# Designing a minibinder for the EryA1 carrier domain

The target was a carrier domain of erythronolide synthase EryA1 from Saccharopolyspora erythraea. Its binding site spanned helices and adjoining loops, and the binder was a helical protein of 73 residues. All structures and binding outcomes here were predicted by computation, and none came from an assay.

Target sequence: ERTAELVRLVRTSTATVLGHDDPKAVRATTPFKELGFDSLAAVRLRNLLNAATGLRLPSTLVFDHPNASAVAGFLDAEL

Starting binder: PNDSEAEFEQVLGFIQDAMDEIKEAPDPERAAAIFKYLLSELGRIMGGVPRVQAKIAEARRVIDEFERIARRN

The site comprised target residues D38, S39, L40, A42, V43, R44, R46 and N47, together with P58, S59, T60, F63 and D64. Binder helices 1 and 2 lay across it. Each trial made substitutions in the template, meaning the best design so far, and was compared with it.

## Helix 1 and its neighbors on helix 2

In trial 1, once E21Q was in the sequence, predicted affinity was lower. Binder E21, on helix 1, had formed a salt bridge with target R46 and packed against P58 and S59. Glutamine kept only the hydrogen bonds to S59, suggesting that a neutral amide could not replace the negative charge beside R46. The template was retained.

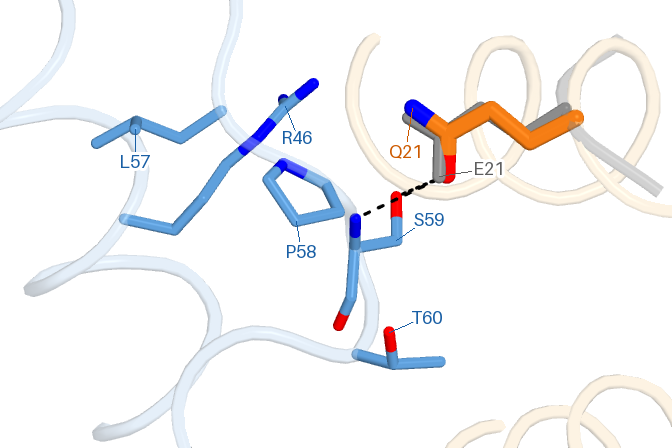
E21Q near target R46, L57, P58, S59 and T60, with the old side chain gray, the new one orange and target residues blue. Only one of the repeated predictions is pictured each time, with dashes for its possible hydrogen bonds; a bond that most other predictions lack is treated as absent in the text.

In trial 2, E7Q+V11W produced far looser predicted binding than the template and was discarded. On helix 1, Q7 still touched target L40 but lost the salt bridge to R44. W11 packed against L40, which valine had only grazed, while binder F14 and D17 stopped packing against target R46. Lost charge, added bulk or both may have been responsible.

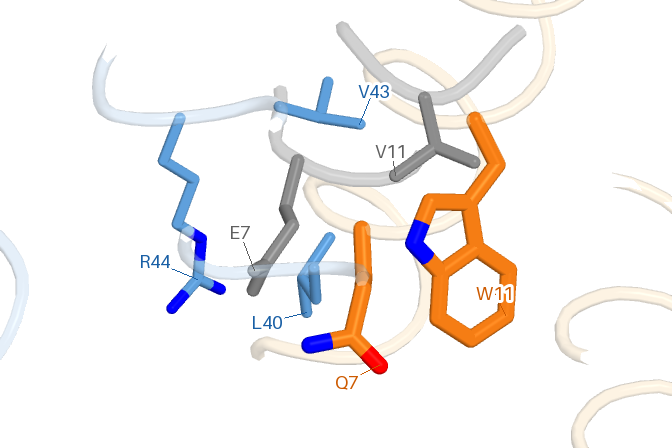
E7Q+V11W with target L40, V43 and R44.

When trial 3 introduced A18Q+L42W, modelled binding was looser, and the template stood. Binder position 18 remained at the fringe of target S59. On helix 2, W42 gained a hydrogen bond to target S39 but gave up leucine's contact with L40, and binder E41 lost its bond to the S39 backbone. The large ring may have fitted this patch poorly.

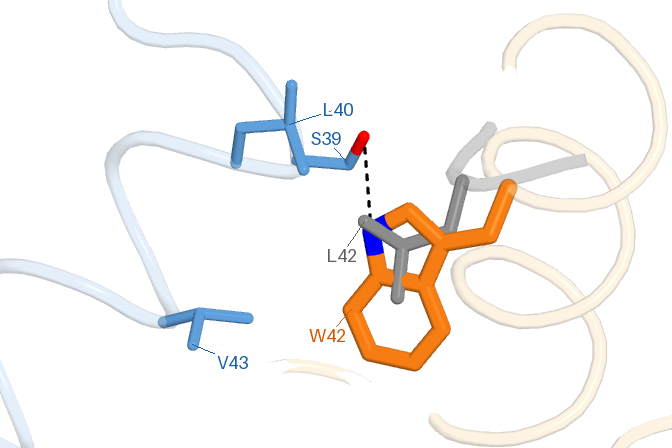
L42W with target S39, L40 and V43.

The trial 4 variant, F14V+I34L, was predicted to bind far more loosely and was dropped. Binder F14 had rested against target V43, R46 and S59; valine exchanged the S59 packing for a backbone hydrogen bond. Binder L34 kept target F63 but lost T60. The E21 salt bridge also disappeared, and new bridges from binder D17 and D20 to target R56 apparently did not compensate.

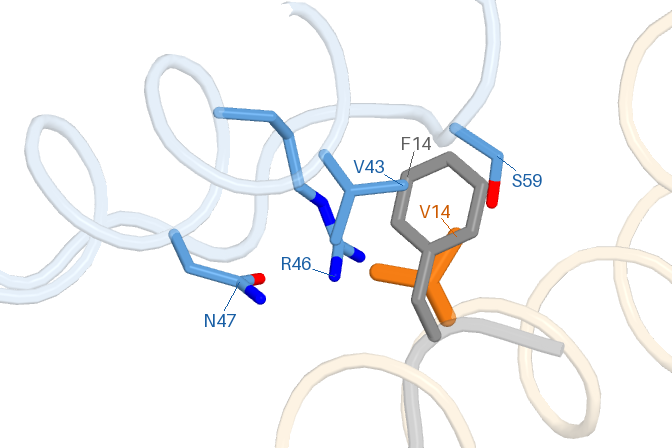
F14V with target V43, R46, N47 and S59.

In trial 5, once Q10L was in place, predicted affinity was higher. The glutamine on helix 1 had scarcely reached target V43 and N47, whereas leucine packed against both. A nonpolar side chain probably covered the hydrophobic V43 better than an amide could. Q10L entered the template.

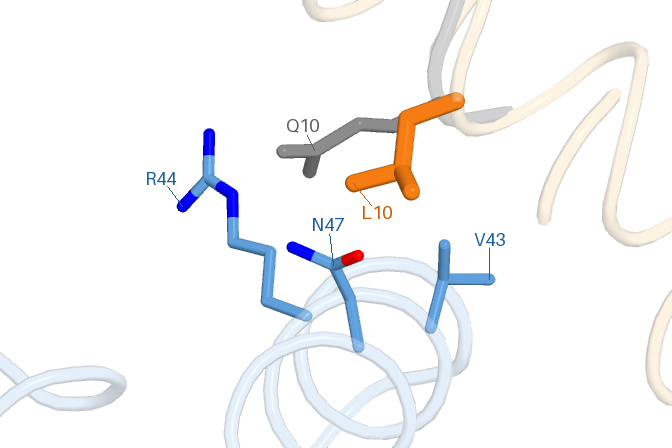
Q10L with target V43, R44 and N47.

In trial 6, E7L+F14E+F35N gave far looser computed binding than the template and was rejected. Binder L7 touched target R44 without a salt bridge, and N35 traded packing against target S59 and T60 for a hydrogen bond to S59. Binder E14 paired with target R46, but D17 lost its own bridge to that arginine. The new polar contacts seemingly could not replace two aromatic rings and the original charge pairs.

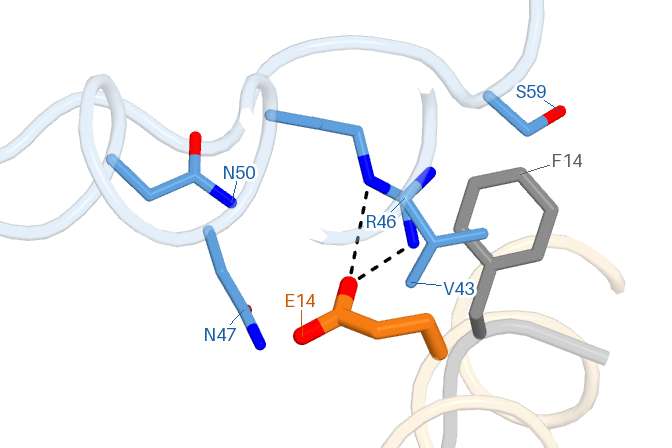
F14E with target V43, R46, N47, N50 and S59.

## Helix 2 and the region around target S39

When trial 7 introduced L38M+E41D, modelled binding was tighter, and both substitutions joined the template. Binder M38 lay against target S39 and F63, as leucine had. D41, like glutamate, hydrogen-bonded to target S39 and its backbone. The unchanged contacts did not explain the gain, although flexible methionine or the shorter acid may have fitted more comfortably.

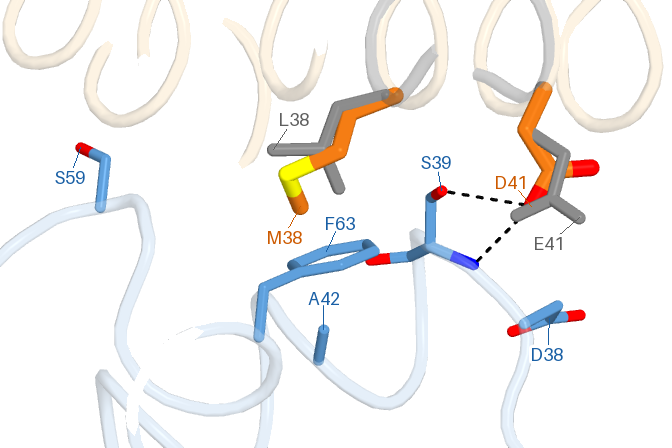
L38M+E41D with target D38, S39, A42, S59 and F63.

The trial 8 variant, D41F+I45W, was expected to bind far more loosely and was set aside. Binder F41 touched target D38 and S39, but its ring could not make aspartate's hydrogen bonds. W45 kept target L40 but lost D38, and binder L42 no longer packed against S39. This serine appeared to prefer a polar partner, though crowding by tryptophan may also have mattered.

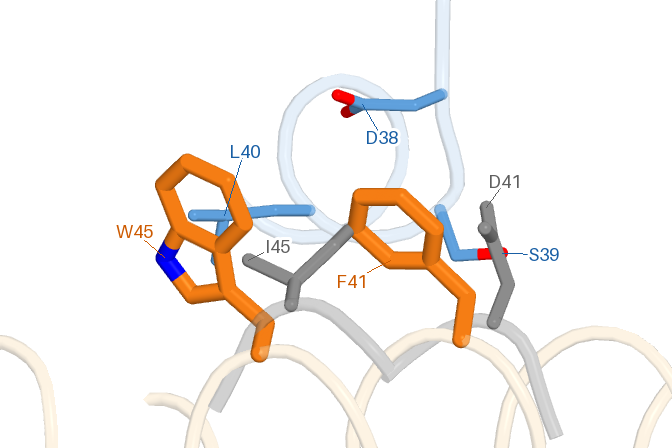
D41F+I45W with target D38, S39 and L40.

In trial 9, once D17Q+M38L+L42S was in the sequence, predicted affinity was far lower, and the template was kept. The variant could not be placed reliably on the target, so its contacts were unknown. Plausibly it suffered from removing the charge that paired binder D17 with target R46, and the leucine that covered target S39, L40 and V43. Reverting binder M38 may have contributed.

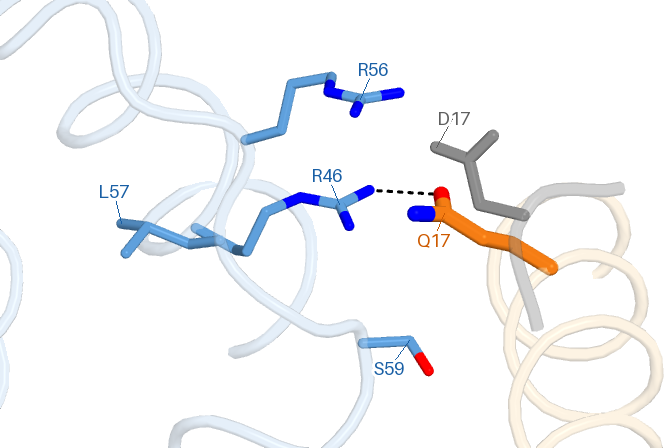
D17Q with target R46, R56, L57 and S59.

## The faces opposite target V43 and F63

In trial 10, V11F+I34L produced far looser predicted binding than the template and was discarded. Binder F11 found no stable target contact, and L34 again lost target T60. Binder E7 also lost its packing against target L40, and E21 its bridge to target R46. Isoleucine's branching may have suited T60 better, but I34L was never tested alone.

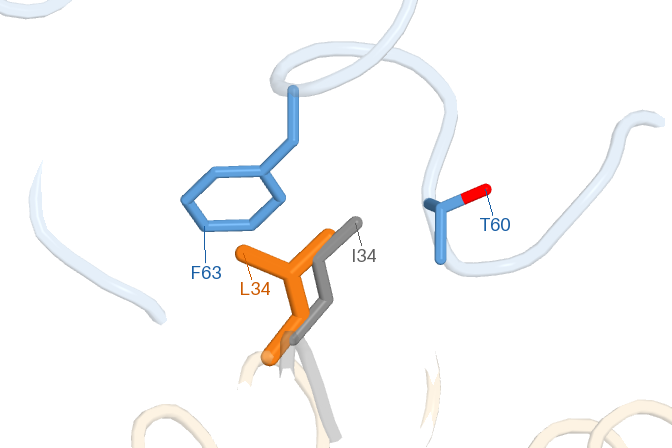
I34L with target T60 and F63.

When trial 11 introduced F14V+Y37L, modelled binding was looser, so neither substitution was kept. Binder V14 packed only against target V43, and L37 lost tyrosine's contact with target F63. The E21 salt bridge disappeared, and binder D41 came near the similarly charged target D38. The smaller side chains probably left surface uncovered that the rings had reached.

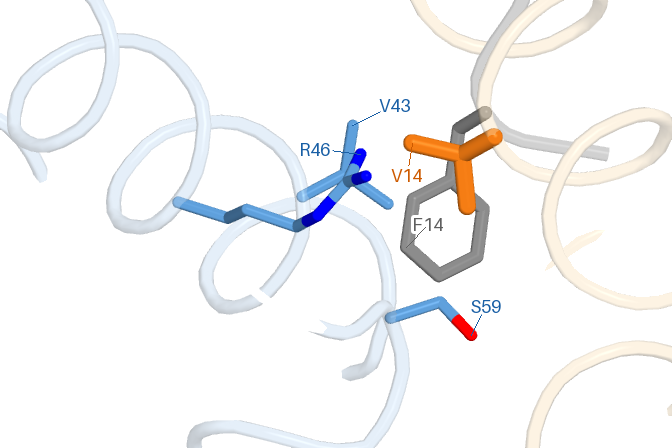
F14V with target V43, R46 and S59.

The trial 12 variant, L10S+F35Y+M38L, was predicted to bind more loosely and was dropped. Binder S10 hydrogen-bonded to target N47 but gave up leucine's packing against V43 and N47, consistent with the nonpolar preference inferred in trial 5. Binder Y35 kept target T60 but lost S59, while L38 retained methionine's partners. The E21 salt bridge was again absent, leaving several possible causes.

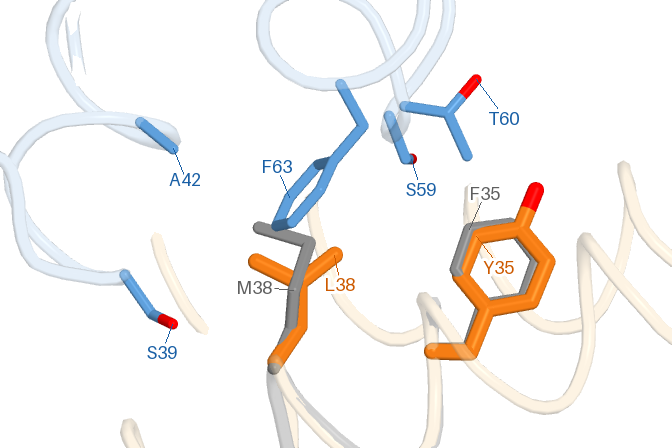
M38L+F35Y with target S39, A42, S59, T60 and F63.

## The target's S59 loop and the surrounding binder helices

In trial 13, once A18M+A31T+R72N was in the sequence, predicted affinity was higher, and all three were carried forward. Binder M18 only grazed target S59, as alanine had, and T31 newly brushed target T60. Position 72, on helix 3, had no stable target contact before or after. Binder R30 even lost a hydrogen bond to the target F63 backbone, so the contacts left the gain unexplained.

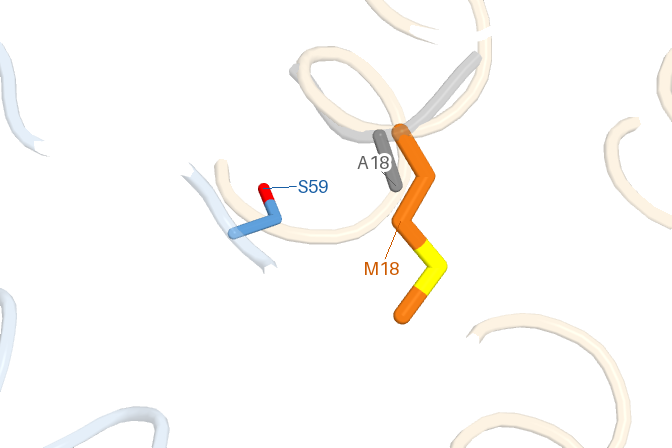
A18M with target S59.

In trial 14, E24V+E29P gave predicted binding about equivalent to that of the template, which was retained. Neither binder position, on helices 1 and 2 respectively, engaged the target steadily before or after, which probably explained why removing two charges mattered so little.

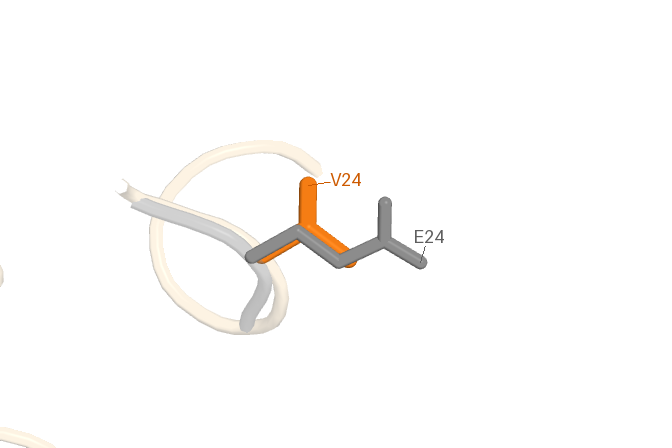
E24V, with no target residue close enough to be drawn.

When trial 15 introduced F8I+P28V, modelled binding was slightly tighter, and the pair was adopted. Neither binder position 8, on helix 1, nor 28, on helix 2, held a lasting target contact in either form. The contacts thus offered no explanation, though a subtle effect on the binder's own fold was possible.

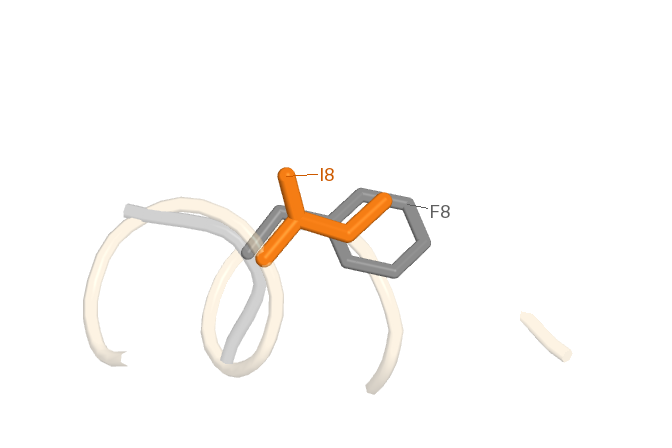
F8I, with no target residue close enough to be drawn.

## The interface as a whole

The best design came from trial 15 and carried F8I+Q10L+A18M+P28V+A31T+L38M+E41D+R72N. It was predicted to bind far better than the starting binder, with a confidently modelled interface.

Final binder: PNDSEAEIELVLGFIQDMMDEIKEAPDVERTAAIFKYMLSDLGRIMGGVPRVQAKIAEARRVIDEFERIARNN

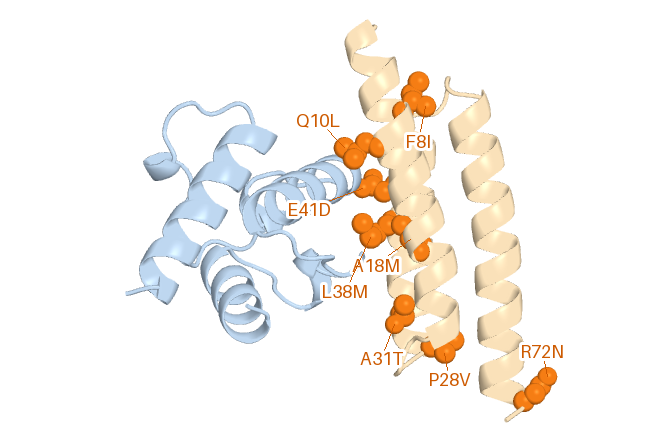
The final complex, with the target pale blue, the binder pale orange and side chains that differ from the start as orange spheres.

The predictions favored a hydrophobic center bordered by charge pairs. On helix 1, this meant nonpolar L10 against target V43 and N47, aromatic F14 across V43, R46 and S59, and acids at binder positions 7, 17 and 21 facing target R44 and R46. Only positions 10 and 21 were tested singly, so the other preferences were less certain.

On helix 2, the favored designs placed I34, F35, Y37 and M38 over the patch formed by target S59, T60 and F63, and aliphatic L42 and I45 against target L40. An acid at binder position 41 hydrogen-bonded to target S39, with D41 and M38 the best pairing tried. Binder R30, never varied, formed a salt bridge with target D64.

The predictions disfavored variants that neutralized the helix 1 interface acids, replaced the rings at 14, 35 or 37, put leucine at 34 or serine at 10 or 42, or introduced bulky aromatics at 11, 41, 42 or 45.